# Binding a helix and loop on serine/arginine repetitive matrix protein 1

An isoleucine projects from a loop of serine/arginine repetitive matrix protein 1, beside a helix that mixes hydrophobic and charged side chains. This surface is the target for a 76-residue helical minibinder. Every structure and binding change described here is a computational prediction rather than an observation.

Target sequence: MTKVNLEVIKPWITQRVTEILGFEDDVVIEFIFNQLEEKHPDSKMMQINLTGFLNGKNAREFMRDLWPLLLSAQDNIAGIPSAFLEQKKEEIKQRQIEQEKLASLKKIDDE

Starting binder: SAEEIEVYLEIMKDYAIENGMEEAVEAITELIRVYREHPGGKVSDEKIVELFKALTSGDVERAKEVIKEMIREIQN

Predicted complex (target, then binder):
């Protein structure tokens, strides 16, 4: 986990847990952060421990979503999940499309 | 790789905003502006990694130093 940029992933964790529970539970969120800050986190043990906070279904769903993010982050130079990079790329692309639309409308008005 | 430098800089900016690092936000914003204004400006993977490490360790002064170095490299 030392190659993973956990600080960038922590907001996703907070949001995902809050979506699953329907409210923000800082005790559960902090528990997850502490588990991931261990040198060799165990995905099965973490899921078992989360069952007490989330129930079995929610714990499986959360771990299913989290673990691929961690694995892809290990392969990145900056420790960033591939899904986060793709999401940001799409946001930038959409921003550029909107800017081009506005520029085209202004050019028509100037003519 | 350095192919999508702007993507990394935008993620760094989001991180600084979320953590209330106002000086870092200002510095990263200037770095993005300079990068966009200098087509062909170069930013190394090493500088990207150094900047991320400084930000996530809370070392705002080191982050500002790395940003200044990156700006100088882009402008030269």

That isoleucine is the target's I77, which meets D45 and V49 on binder helix 3. Binder helix 1 lies along the target helix carrying L85, K88, I92 and R95. Each mutant is made from, and compared with, the working design, meaning the best one so far.

## The face of the target helix

What happens when the starting binder receives V7→F + E10→Q + F52→Y?

The mutant is strongly disfavored by the calculation, and no reliable bound arrangement emerges. In the starting design, binder V7 fits against target L85, K88 and K89, E10 forms a salt bridge with target R95, and F52 rests on target A78 and I80. Extra bulk, a lost charge or an added hydroxyl could each be responsible.

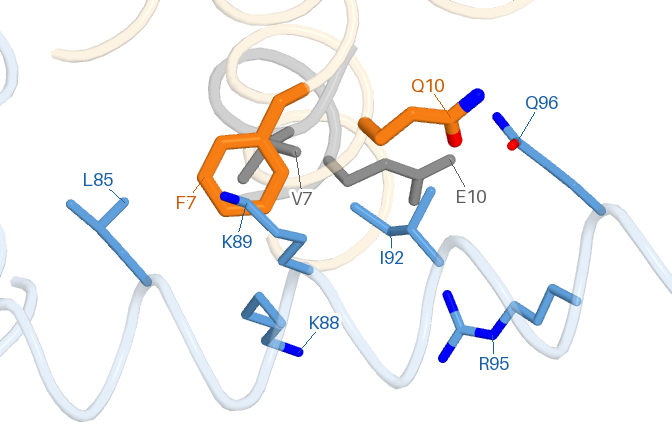
V7→F and E10→Q near target L85, K88, K89, I92 and R95, with old side chains in gray, new ones in orange and target residues in blue. In every panel, a dashed line is a polar contact in that particular model; the discussion ignores those that don't recur across predictions.

How does I11→F + E46→H + F52→M fare?

Predicted affinity increases greatly, and this mutant becomes the working design. On binder helix 1, I11 reached target L85 and K88, whereas F11 also reaches V8, I80 and F84. On helix 3, M52 keeps target A78 but releases I80, and position 46 has no persistent contact before or after. Binder Y8 shifts from target A78 to I80, and binder I48 picks up I77. A larger ring filling a hydrophobic hollow is the likeliest explanation, although F11 is not tested alone.

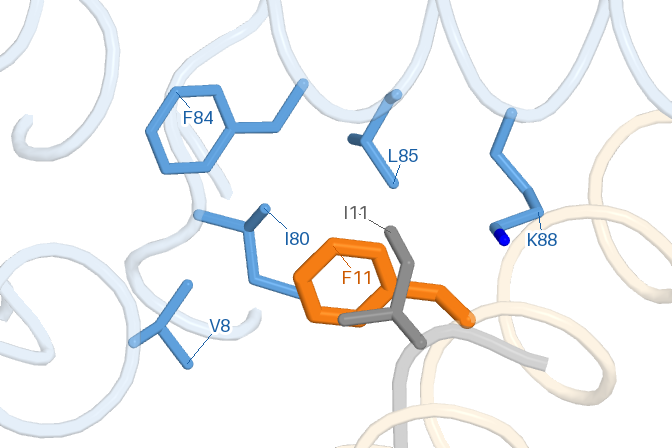
I11→F beside target V8, I80, F84, L85 and K88.

What follows from E10→R + Y15→M + V49→I?

The modelled interface deteriorates sharply. Binder R10 still touches target I92, but loses K88 and sets a positive charge beside R95, where glutamate made a salt bridge. Binder position 15 trades a glancing contact with target E7 for one with V8, and I49 only brushes target I77. Charge reversal is the most plausible cost among these changes.

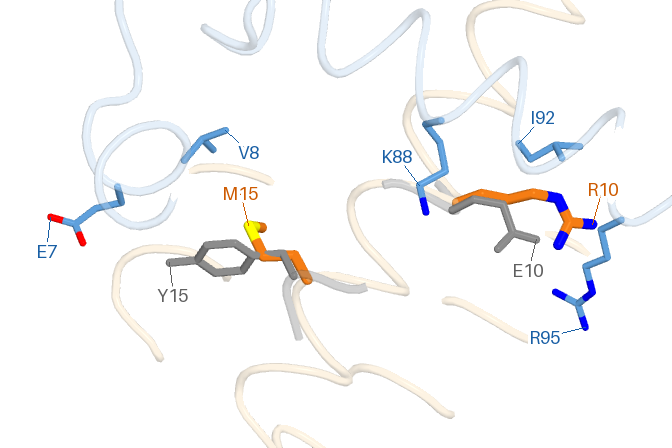
E10→R and Y15→M with target E7, V8, K88, I92 and R95.

## Around the target's N76–I80 loop

What does E3→R + Y8→L + D14→P do?

This is expected to be a much weaker binder. Binder Y8 hydrogen-bonds to target N76 and lies against I77, I80 and L85, while leucine retains only L85. Proline removes binder D14's salt bridge with target K88 and, lacking a backbone NH, may distort helix 1. Binder position 3 also loses its faint contact with target K89 and K93.

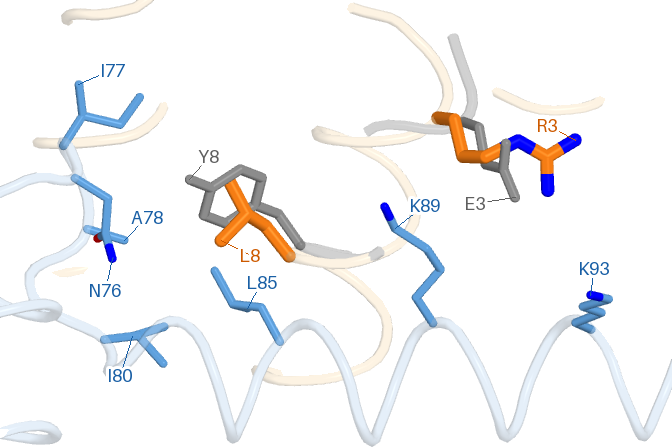
Y8→L and E3→R with target N76, I77, I80, L85, K89 and K93.

Where does E3→D + E6→K + I48→K lead?

Predicted affinity decreases. The shorter D3 falls away from target K89 and K93, and binder position 6 grazes target Q96 instead of I92. Binder K48 still meets target I77, but brings a charge to a hydrophobic neighbor. Binder Y8, though unchanged, loses its N76 hydrogen bond and L85 contact. This suggests a shift in the binder's seating, for which a new salt bridge from binder D14 to target R95 apparently does not compensate.

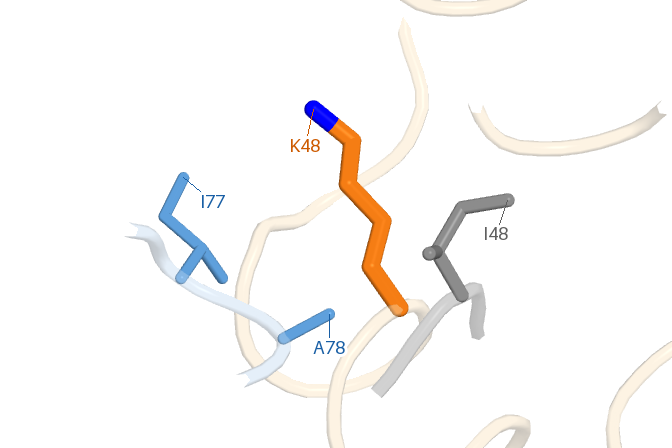
I48→K next to target I77 and A78.

How does the binder respond to Y8→R + V49→I?

The pair is expected to reduce affinity. Binder R8 is long enough to reach target I77 and L85, but misses I80 and the hydrogen bond to N76. Binder I49 stays on target I77, as valine did, and binder T56 gains a hydrogen bond to target N5. Length alone seems a poor substitute for tyrosine's flat ring and hydroxyl.

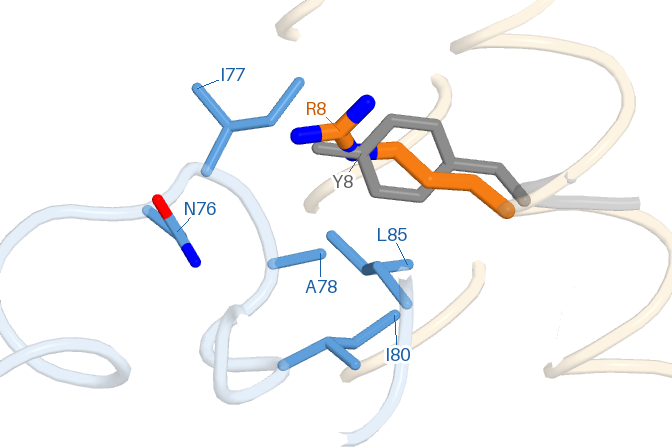
Y8→R with target N76, I77, A78, I80 and L85.

What is the effect of Y8→H + F11→E?

The calculation heavily disfavors this mutant and cannot settle on how it would bind. Histidine is shorter and more polar than the tyrosine that spanned target N76 to L85. Glutamate puts a charge where the binder's phenylalanine lay among target V8, I80 and F84. Burying that charge would probably be costly, but the two effects cannot be separated.

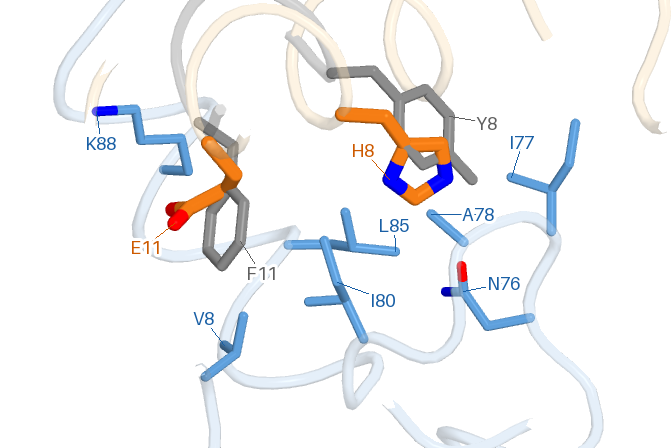
Y8→H and F11→E with target V8, N76, I77, I80, L85 and K88.

And what of Y8→P + F11→W + M52→L?

The modelled interface deteriorates. Binder W11 keeps phenylalanine's target partners except L85, so a larger ring can apparently be accommodated. Binder P8 touches target A78 and L85 but gives up N76, I77 and I80. On helix 3, L52 meets target V8 instead of A78, while I48 and V49 both leave target I77, which binder E4 now touches. The altered grip on the loop may matter more than the tryptophan.

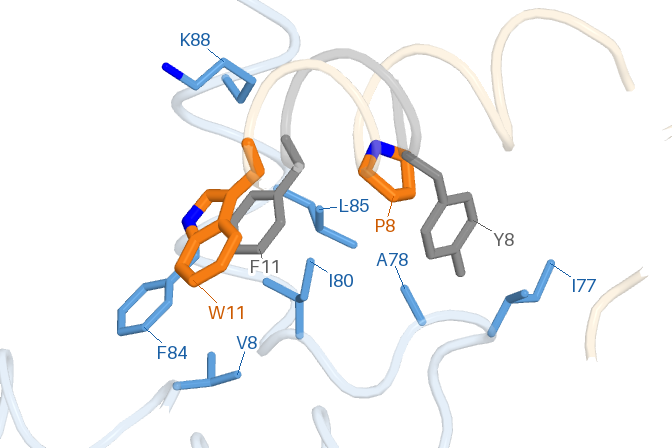
F11→W and Y8→P with target V8, I77, A78, I80, F84, L85 and K88.

## Along binder helix 1

What comes of E10→K + D45→E?

A large decrease in affinity is predicted. Binder K10 still lies against target K88 and I92, but cannot form a salt bridge with R95, which pairs with binder D14 instead. Binder E45 keeps aspartate's contact with target I77, although V49 loses its own. Together with the arginine mutant, this suggests that position 10 needs the right charge as well as packing.

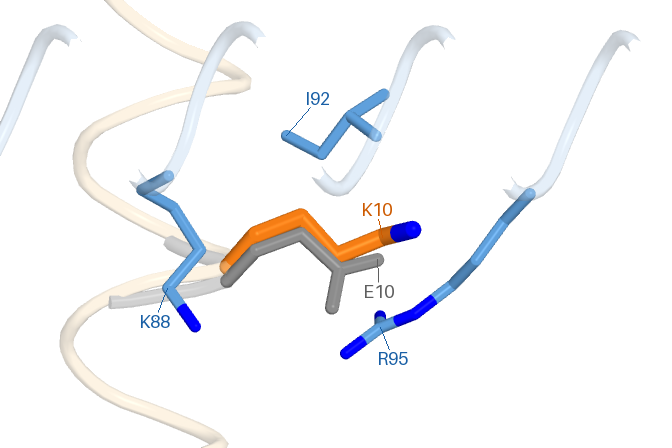
E10→K facing target K88, I92 and R95.

How does E4→M + E18→N compare?

The modelled interface improves, and both mutations join the working design. Binder E4 had no lasting contact, whereas M4 settles against target L85, and neighboring binder E3 now rests on target K89. Position 18 makes no persistent contact as either residue. Methionine probably extends the hydrophobic cover over L85, though an indirect contribution from N18 remains possible.

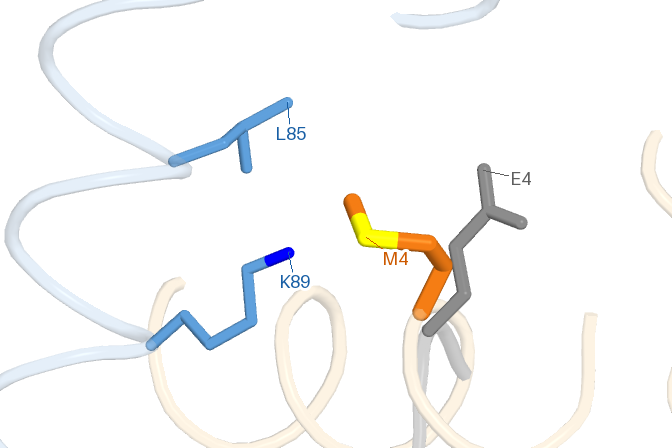
E4→M near target L85 and K89.

What happens with F11→A + D45→N?

Predicted affinity falls steeply, and the model finds no dependable complex. A methyl group cannot fill the space that binder F11 occupies between target V8, I80 and F84. Asparagine is close in size to binder D45, which touches target I77, so the emptied hollow is the likelier cause.

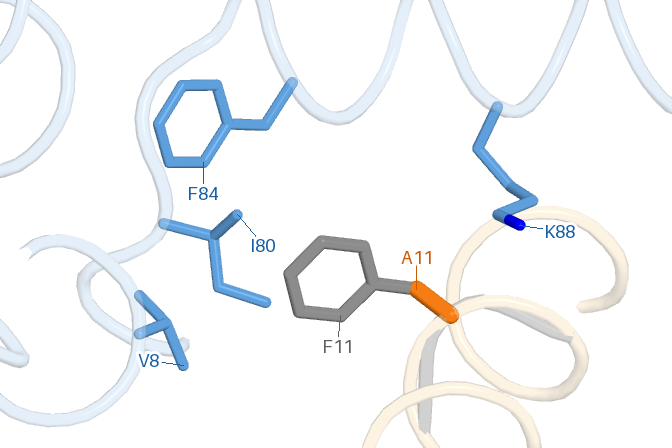
F11→A laid onto the earlier design's pose, with target V8, I80, F84 and K88.

## The rim and the positions beyond it

What does E6→R + V25→A + G40→Y bring?

The calculation disfavors this combination. Binder R6 lies more fully against target I92 than glutamate did, but brings its positive charge near R95. Meanwhile, the binder's R36 is no longer close to R95. Neither position 25 on helix 2 nor position 40 in a binder loop engages the target, so the contacts give no clear explanation.

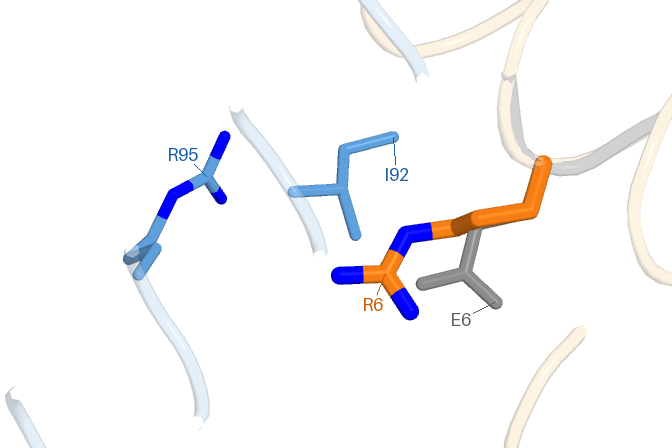
E6→R beside target I92 and R95.

What is the result of G40→Y + I74→V?

Predicted affinity is essentially unchanged, so the working design stays. Neither the binder's loop position 40 nor position 74 on helix 4 holds a contact with the target, before or after mutation.

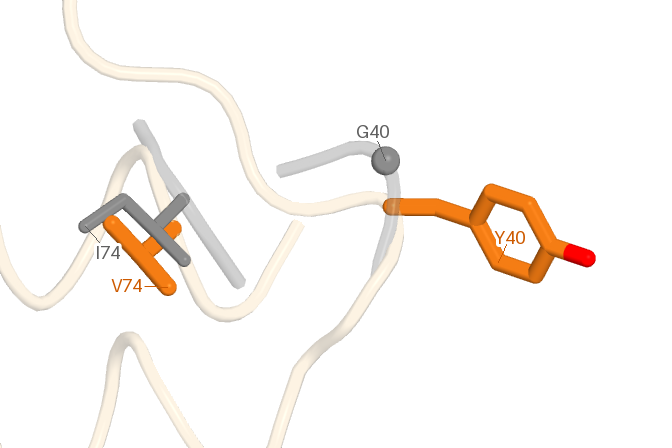
G40→Y and I74→V, with no target residue close enough to be drawn.

How does E6→R + K13→R perform?

This mutant is expected to bind about as well as the working design and is not kept. Binder R6 again rests on target I92, and both new arginines lie near target R95, while binder R36 no longer does. Position 13 previously had no stable contact. Positive charge therefore seems more tolerable here than at position 10. Since E6→R and G40→Y each appear in a neutral mutant, suspicion for the earlier predicted loss falls on V25→A, perhaps through looser packing within the binder.

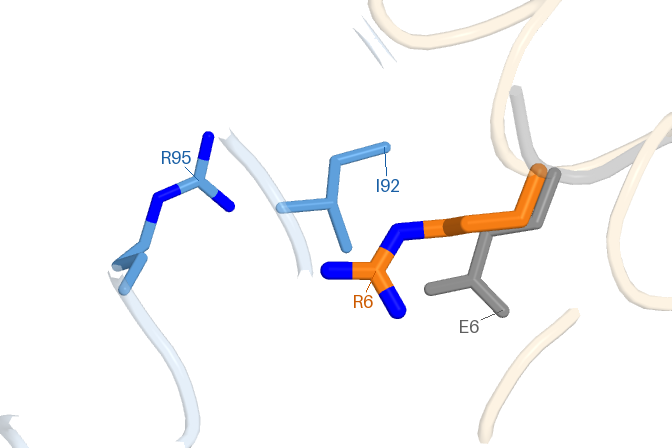
E6→R with target I92 and R95.

## Where helix 1 meets target L85 and K89

What follows from E3→V + Y8→L?

The pair is expected to reduce affinity substantially. Binder V3 merely skims target K89, on which glutamate rested, and L8 again keeps L85 while losing N76, I77 and I80. Binder F11 regains target L85, but M4 loses it and M52 leaves target A78. Hydrophobic character alone does not appear to replace tyrosine's reach into the loop.

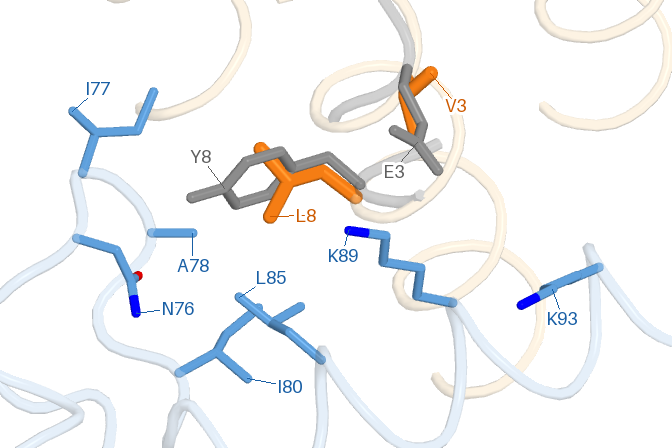
Y8→L and E3→V with target N76, I77, I80, L85, K89 and K93.

How does E3→D + Y8→V + E10→S turn out?

A weaker binder is predicted. With shorter side chains, binder position 3 loses target K89, position 8 holds only L85, and position 10 keeps K88 without I92 or the R95 salt bridge. Binder M4 and M52 also lose their contacts, while F11 picks up target L85. The contacts do not explain why this costs less than the preceding mutant.

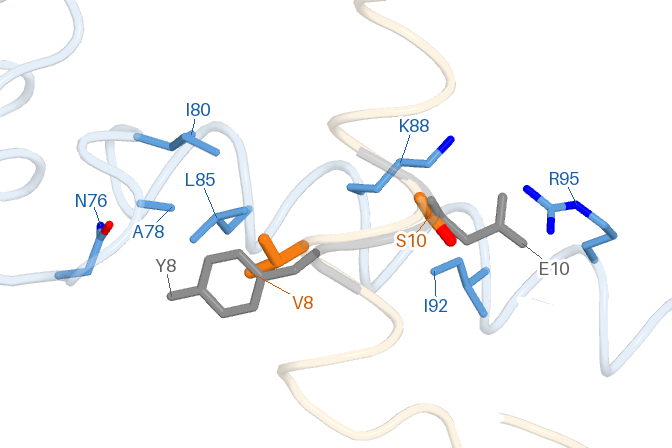
Y8→V and E10→S with target N76, I80, L85, K88, I92 and R95.

## What the target asks of a binder

The best design carries E4→M + I11→F + E18→N + E46→H + F52→M. It is predicted to bind much more strongly than the starting design, and its interface is modelled with confidence.

Best binder: SAEMIEVYLEFMKDYAINNGMEEAVEAITELIRVYREHPGGKVSDHKIVELMKALTSGDVERAKEVIKEMIREIQN

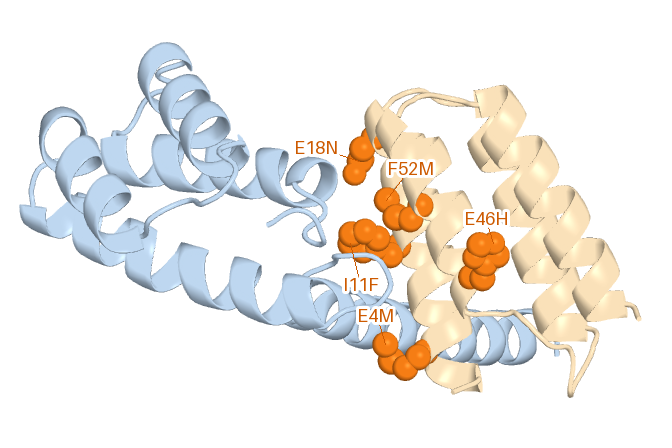
The whole final complex, with the target in pale blue, the binder in pale orange and side chains that differ from the start as orange spheres.

Because mutations came in groups, the preferences at individual positions are inferences. The predictions favor an interface carried mainly by binder helix 1. Position 11 suits a large aromatic residue, with phenylalanine nestling among target V8, I80 and F84. Position 8 suits tyrosine, which combines hydrophobic packing with a hydrogen bond to target N76; every mutant replacing it is disfavored. Methionine at position 4 and the compact V7 cover target L85.

Beside this hydrophobic center, the predictions favor acidic partners for the target's basic residues: binder E10 for R95, D14 for K88 and, more tentatively, E3 against K89. Helix 3 supports the contact, with D45, I48 and V49 around target I77 and M52 on A78.

The calculations argue against a small or charged residue at position 11, loss or reversal of the charge at position 10, and probably proline within helix 1. The changes tried at positions 6, 13, 40 and 74 offer no predicted gain.